# Shaping a minibinder for a bacterial DUF411 protein

The target, a bacterial DUF411 domain-containing protein: MYKSLLLAVLAGTVSFSALATEQMTVYKSQYCGCCKTWIKHMEENGFEVKVVETEQLEPVKQQYGITPQLASCHTGVVNGYVVEGHVPAADVQKLLKEKPAIRGLTIPGMPQSAPGMDIPGQPYQVLSISNEGATKVWSSYPG

The starting design, an 81-residue minibinder: DRELREFKKIARENLRRYMEAVERGEPPAKGGIMEKIFLEIAKKHSPKADKIVEDLKEKYSYLDFGQLLFKIIKEIERRLQ

Folding the sequences together gives this model.
């Protein structure tokens, strides 16, 4: 009767939840309104964001190989990848899961329907940037 | 010097008002009304204001309006020195 293991059942199940918070640094102007809204989008999707306010974004962009043609209003850096502009959190999560040998992702400019702009209608694409600076489509959004 | 001080006061207040609207979650500017108001202020203090704005908008087409406005203010201040 004692060996029936009935007393061992009082131990509750232990649920192990892996809490993984991805940390990102975002370089932005103090005067960028849409940047704040995009950062909130990232924080709501499991990123911890360290903000570096600077009006000298061009040196940061040059450091990560972001040409004017690829540039947006802010520059994110996560786990060695550049994340330029209003990239959806899902695409950054895919980047960090797959860990491709690339420079990073960009959405050039500020398409109206991208996260942090949030005006529906305009289609946009997320581009990957190879280590050599070539771009290709990473994902497409209808707007 | 007096022109520079007057421009700084008005231009910085305009930028502050824009940033306060952003902080409240209000639309920052309606279809360029804030740009038009700023351009009128800039023209009063710099005869090349239209050219400055046009050149900086082209060069910085990827920046938010607040960032662009700051760069325009700094360029006009530089020319008034």

The site centres on the target's Tyr31, Cys32 and Cys34 and a loop running from Ala71 to Cys73, with charged Lys36, Glu55 and Glu58 around them. The binder meets it with its first and fourth helices and a loop spanning positions 60 to 64.

Every structure and change in binding here is computed from modelled interfaces, and none is measured. Each mutant is built on the current lead, initially the starting design, and compared with it.

## Glu23 to Phe, Tyr62 to Leu, Leu63 to Glu

The binder's Glu23 forms a salt bridge with target Lys36. Its Tyr62 rests against target Ala71 and Ser72 and hydrogen-bonds to Cys73, backbone to backbone, while its Leu63 grazes Cys73 and Met110. How do these substitutions affect complex formation?

Prediction: It is strongly disfavoured, and no reliable pose emerges. Losing a charge pair and an aromatic ring could each contribute.

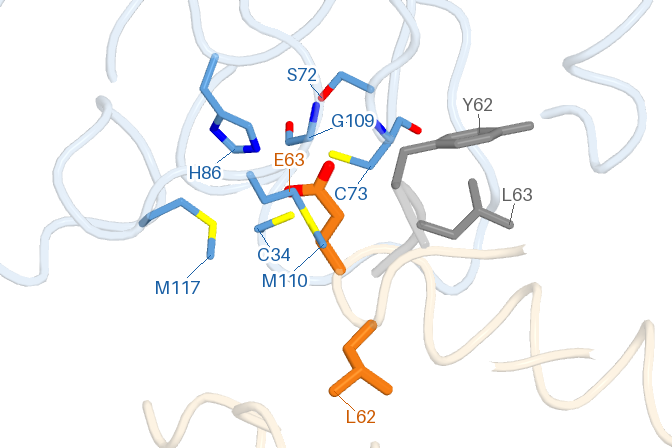
Tyr62 to Leu and Leu63 to Glu, overlaid on the earlier pose near target Ser72, Cys73 and Met110, with old side chains gray, new ones orange and target residues blue. Throughout, dashed lines are the polar contacts of just the one model drawn; the text follows the consensus of the predictions, so the two can differ.

## Leu63 to Tyr

Leu63, in the binder's loop, only brushes target Cys73 and Met110. Does tyrosine help, hurt or make no difference?

Prediction: It hurts badly, leaving the binder without a convincing placement. The larger ring may not fit this arrangement, although such light contacts explain little.

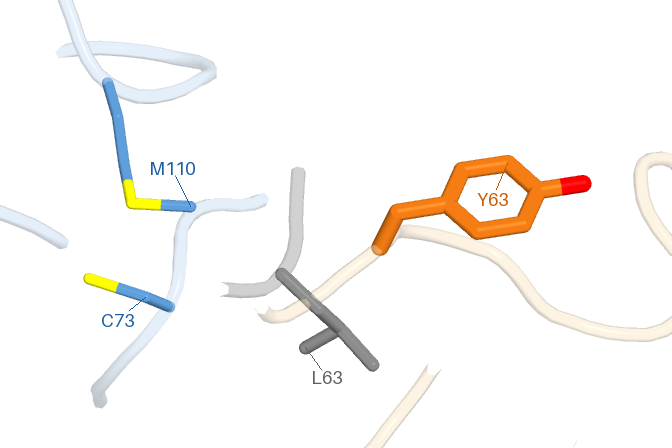
Leu63 to Tyr beside target Cys73 and Met110.

## Met19 to Val, Tyr60 to His, Asp64 to Lys

The binder's Met19 lies against target Tyr31, its Tyr60 hydrogen-bonds to target Glu58, and its Asp64 sits against Cys32 and Cys34. Which binds more strongly, mutant or current lead?

Prediction: The current lead, by far. The mutant has no dependable pose. Valine and histidine have less reach, and lysine reverses the charge beside the cysteines, so there are several plausible causes.

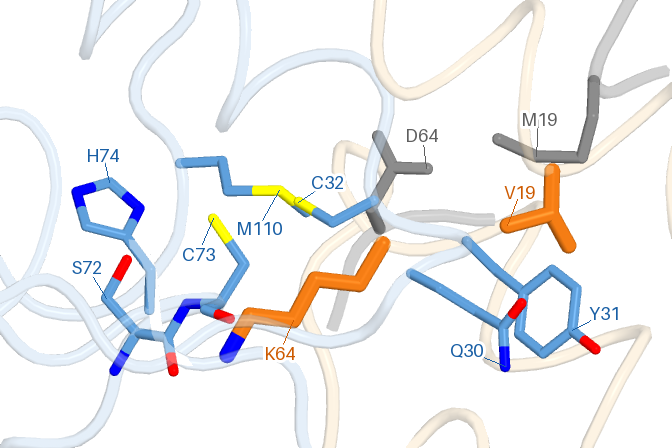
Asp64 to Lys and Met19 to Val, overlaid on the earlier pose near target Tyr31, Cys32 and Cys73.

## Gln67 to Asn

Gln67, on the binder's fourth helix, touches target Ser29 and Cys32 and hydrogen-bonds to the backbone of Cys73. Is the shorter amide a downgrade?

Prediction: No, an upgrade, and this mutant becomes the current lead. Asn67 keeps only the Ser29 contact. However, binder Pro28 and Ala29 now reach target Met117 and Ile119, and binder Asp64 hydrogen-bonds to the Cys34 backbone. The shorter side chain may let the binder settle differently, gaining more elsewhere than it loses locally.

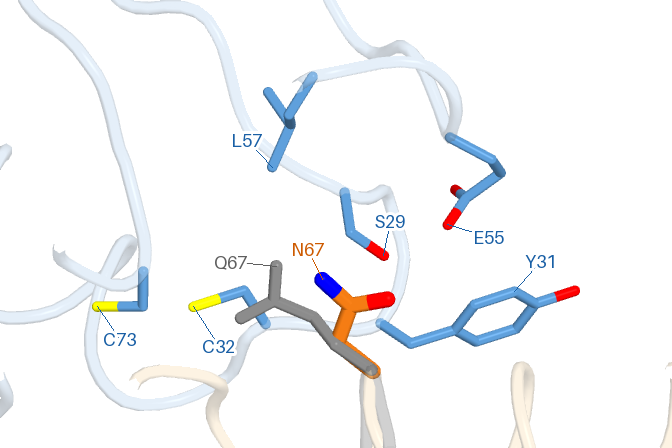
Gln67 to Asn among target Ser29, Cys32 and Cys73.

## Leu63 to Tyr alongside Asn67

In the current lead, Leu63 still makes only glancing contact with target Cys73 and Met110. What does tyrosine do to complex formation here?

Prediction: It is heavily disfavoured, again without a trustworthy pose. Shortening binder residue 67 apparently does not suffice to accommodate the ring.

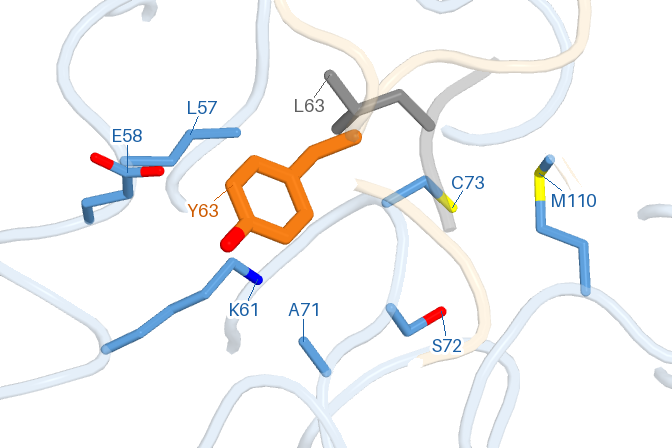
Leu63 to Tyr near target Glu58, Cys73 and Met110.

## Ala29 to Gln, Leu63 to Asp, Lys71 to Glu

The binder's Ala29 nestles against target Ile119, its Leu63 skims Cys73 and Met110, and its Lys71 forms a salt bridge with target Glu58. Is this set helpful, harmful or neutral?

Prediction: Very harmful, and the complex cannot be placed with confidence. Two new acids near Glu58, one replacing its salt-bridge partner, could repel the target. Glutamine may also suit greasy Ile119 poorly.

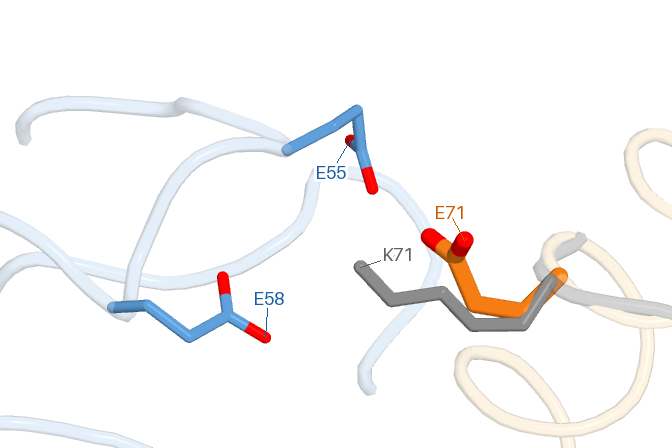
Lys71 to Glu, overlaid on the earlier pose beside target Glu55 and Glu58.

## Ala29 to Met, Tyr60 to Trp, Tyr62 to Met

Binder Ala29 touches target Ile119, and binder Tyr60 now scarcely reaches Glu58. Binder Tyr62 lies along target Ala71, Ser72 and Cys73. How does the mutant rank against the current lead?

Prediction: The current lead binds much more strongly, and the mutant's placement is uncertain. Added bulk at 29 and 60 may crowd the interface, or flexible methionine may replace the flat ring at 62 poorly.

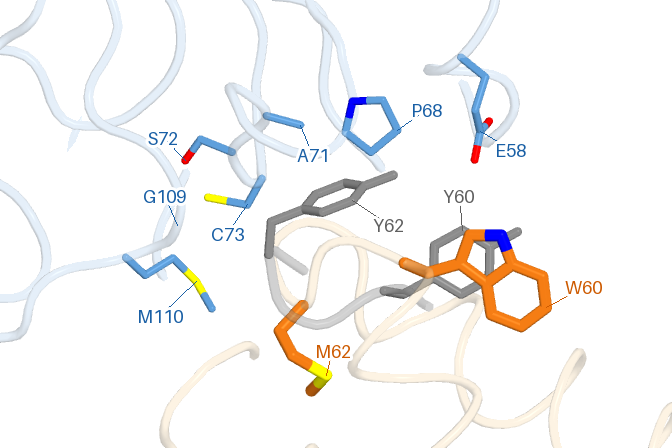
Tyr62 to Met and Tyr60 to Trp, overlaid on the earlier pose near target Glu58, Ala71 and Ser72.

## Glu23 to Met, Pro28 to Leu, Ser61 to Trp

The binder's Glu23 now only grazes target Lys36, its Pro28 rests on Met117, and its Ser61 brushes Met110. Should we count this mutant as a downgrade?

Prediction: Yes, a large one, with no reliable pose. All three side chains become more hydrophobic, but that pays only where they fit, and tryptophan may be too large for the loop.

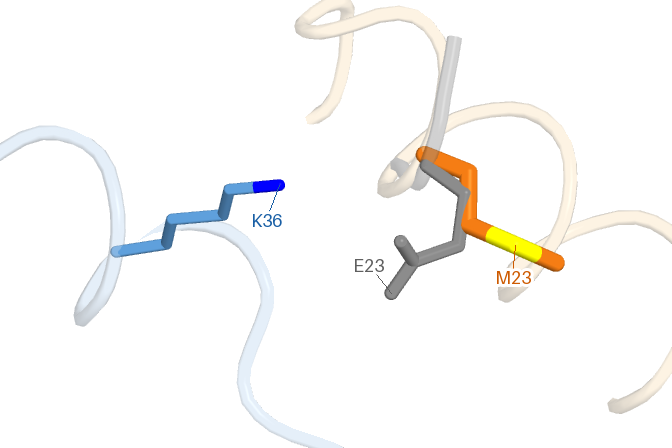
Glu23 to Met, overlaid on the earlier pose beside target Lys36.

## Leu15 to Ile, Tyr62 to His, Phe70 to Ser

Binder Leu15 and Phe70 both lean on target Tyr31, and Phe70 also touches Glu55. Binder Tyr62 follows the target loop from Ala71 to Cys73. What happens to complex formation?

Prediction: It is strongly disfavoured, and no convincing arrangement appears. The mutant may disturb the packing around both Tyr31 and the target loop, but we cannot separate the effects.

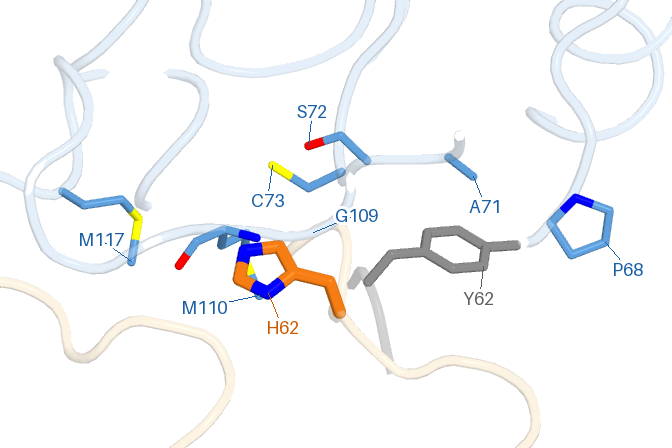
Tyr62 to His, overlaid on the earlier pose near target Ala71, Ser72 and Cys73.

## Pro28 to Lys, Asn67 to Gln, Phe70 to Asn

The binder's Pro28 contacts target Met117, its Asn67 contacts Ser29, and its Phe70 contacts Tyr31 and Glu55. Do these substitutions help, hurt or leave things level?

Prediction: They help, and all three pass into the current lead. Gln67 touches target Ser29, Cys32 and Cys73 and recovers its hydrogen bond to the Cys73 backbone. Asn70 keeps only Tyr31, and Lys28 has no lasting partner. Binder Ala29 loses Ile119, and binder Asp64 loses its bond to the Cys34 backbone.

With so much lost, the contacts do not explain the gain. The better amide at 67 may depend on its surroundings.

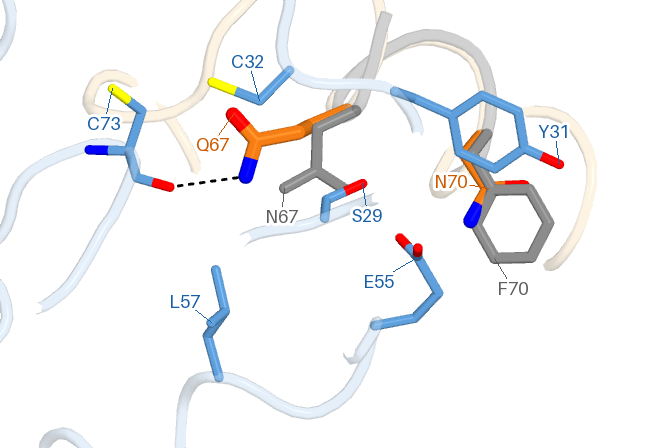
Asn67 to Gln and Phe70 to Asn near target Ser29, Tyr31 and Cys73.

## Tyr18 to Phe, Tyr62 to Lys, Leu63 to Gln

Binder Tyr18 lightly touches target Tyr31 and Gly33. Binder Tyr62 holds its place along target Ala71 to Cys73, while Leu63 skims Ser72, Cys73 and Met110. Which is stronger, current lead or mutant?

Prediction: The current lead, by a wide margin. The mutant yields no dependable pose. Losing the ring at 62 is again a suspect, though again it does not change alone.

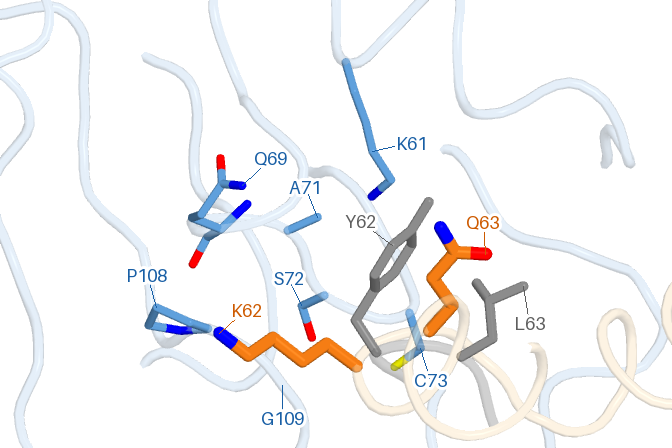
Tyr62 to Lys and Leu63 to Gln, overlaid on the earlier pose near target Lys61, Ser72 and Cys73.

## Lys28 to Ser, Gly32 to Leu, Leu63 to Tyr

Lys28 and Gly32, on the binder's second helix, have no persistent contact with the target. Binder Leu63 just brushes target Ser72, Cys73 and Met110. Is this combination a downgrade?

Prediction: No, an upgrade, and it becomes the current lead. Ser28 hydrogen-bonds to the backbone of target Gly116 and Met117 and fits against Met117 and Ile119. Leu32 meets target Gln112 and Ile119, and binder Ala29 regains Ile119. Binder Tyr63 and Tyr62 both hydrogen-bond to target Glu58, and Tyr60 presses against it, while the salt bridge from binder Lys71 disappears.

Serine can approach a backbone closely, and leucine offers nonpolar surface that glycine lacks. This foothold may position the binder so that Tyr63, twice unfavourable alone, now fits. No single substitution can claim the gain.

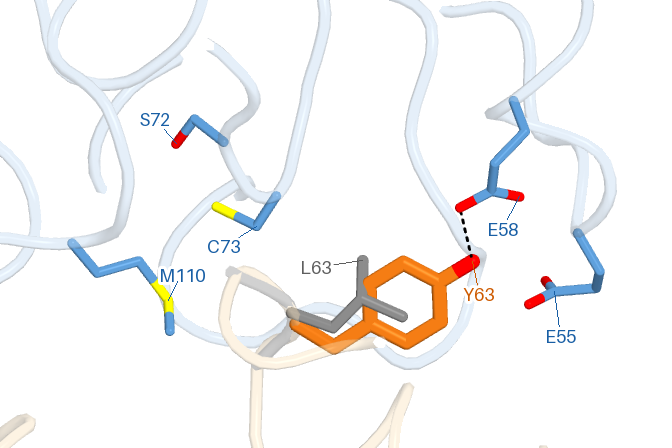
Leu63 to Tyr near target Glu58, Ser72 and Cys73.

## Leu15 to Arg

Leu15, on the binder's first helix, sits against the ring of target Tyr31. How does arginine affect complex formation?

Prediction: It is strongly disfavoured, with no credible pose. Arginine can stack on aromatic rings, but this spot probably needs compact, nonpolar packing and tolerates a long, charged side chain poorly.

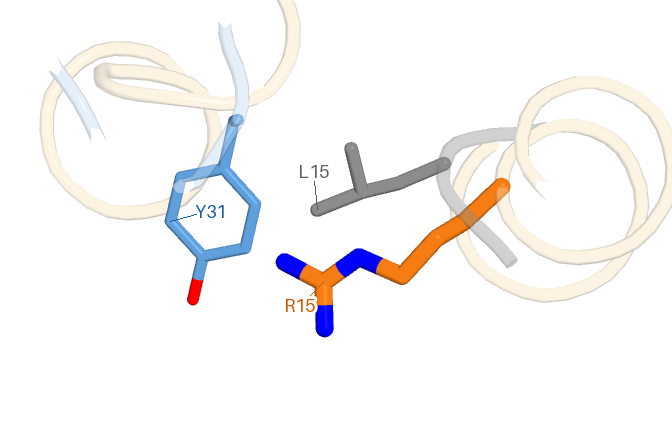
Leu15 to Arg, overlaid on the earlier pose beside target Tyr31.

## Arg12 to Glu, Lys36 to Glu, Asn70 to His

The binder's Arg12 and its own Lys36 have no regular target partners, while its Asn70 touches target Tyr31. Is this mutant a help, a hindrance or neutral?

Prediction: About neutral, so the current lead stays. Both glutamates remain clear of the target, which probably explains why the charge reversals are tolerated. His70 keeps Tyr31 and adds target Glu55, with no evident net benefit.

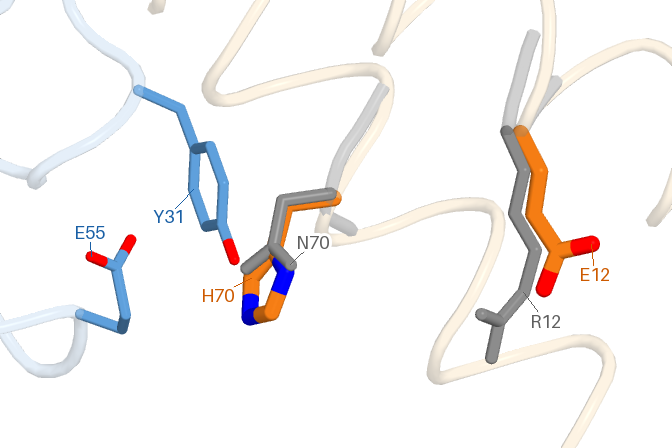
Asn70 to His and Arg12 to Glu, with target Tyr31 and Glu55.

## Met19 to Trp, Tyr62 to Asn, Gln67 to Trp

Binder Met19 rests on target Tyr31. Binder Tyr62 touches target Lys61, Ala71 and Ser72 and hydrogen-bonds to Glu58 and, through its backbone, Cys73. Binder Gln67 touches Ser29 and Cys32 and also bonds to the Cys73 backbone. Does the mutant or the current lead bind more strongly?

Prediction: The current lead, by far, although the mutant forms new contacts. Trp19 spreads over target Gln30, Tyr31 and Lys36. Asn62 bonds to the backbone of Pro68 and Ala71, and Trp67 to that of Glu55. Binder Tyr60 gains a bond to Glu58, but Tyr63 loses its own.

Both bonds to Cys73 vanish, as do those from binder Asp64 to the backbone of target Gly33 and Cys34. The new contacts probably cannot repay the loss of this central network.

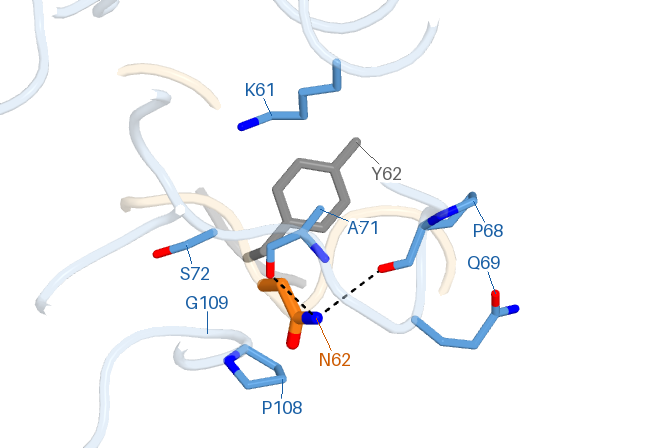
Tyr62 to Asn near target Pro68, Ala71 and Gly109.

## Ser61 to Asn, Asp64 to Ser, Gly66 to Pro

Binder Ser61 grazes target Met110, and binder Gly66 grazes Tyr31. Binder Asp64 lies against target Cys32 and Cys34 and hydrogen-bonds to the backbone of Gly33 and Cys34. Is the mutant a downgrade?

Prediction: Yes, a severe one. Pro66 meets Tyr31, but Asn61 has no stable partner and Ser64 keeps only Cys32. Binder Gln67 loses its Cys73 bond, and binder Tyr60 leaves Glu58. Aspartate is well suited to accepting backbone hydrogen bonds at the start of a helix, as here on the target, so its loss is a likely cause. Proline may also distort the binder locally.

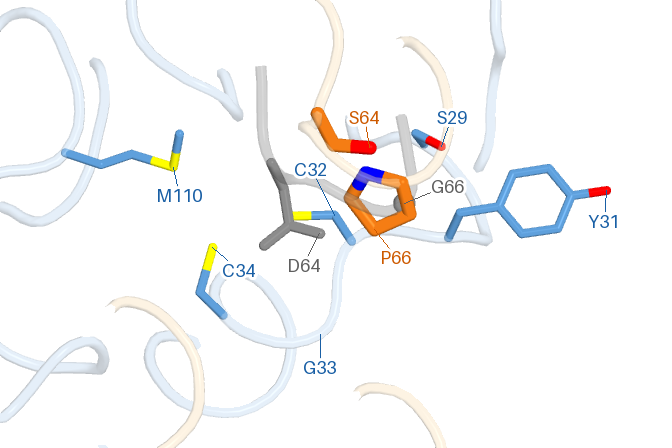
Asp64 to Ser and Gly66 to Pro near target Tyr31, Cys32, Gly33 and Cys34.

## What the predictions favor

The best design overall: DRELREFKKIARENLRRYMEAVERGEPSAKGLIMEKIFLEIAKKHSPKADKIVEDLKEKYSYYDFGQLLNKIIKEIERRLQ

It carries Pro28 to Ser, Gly32 to Leu, Leu63 to Tyr and Phe70 to Asn, with glutamine restored at 67. Its interface is modelled with confidence, and it is predicted to bind far better than the starting design.

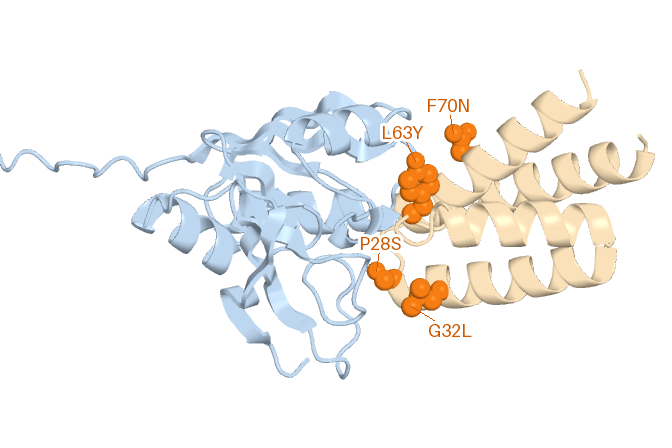
The final complex, with the target pale blue, the binder pale orange and side chains that differ from the start as orange spheres.

At the centre, the predictions favor binder residues that hydrogen-bond to the target's backbone: Asp64 at Gly33 and Cys34, and Gln67 and the Tyr62 backbone at Cys73. Asparagine also serves at 67 in one setting. Every mutant replacing Tyr62 or Asp64 fares much worse, though always with other substitutions present.

Around target Tyr31, they favor nonpolar Leu15 and Met19, while binder position 70 accepts asparagine or histidine. Target Lys36 pairs with the binder's acidic Glu23, and target Glu58 takes hydrogen bonds from binder Tyr62 and Tyr63. The target's stretch from Gln112 to Ile119 suits small Ser28 and Ala29 with hydrophobic Leu32. Tyr63 is favored only in that company.

The predictions argue against arginine at binder position 15 and, less directly, against acids near target Glu58 and bulky side chains that gain peripheral contacts at the expense of the central hydrogen bonds.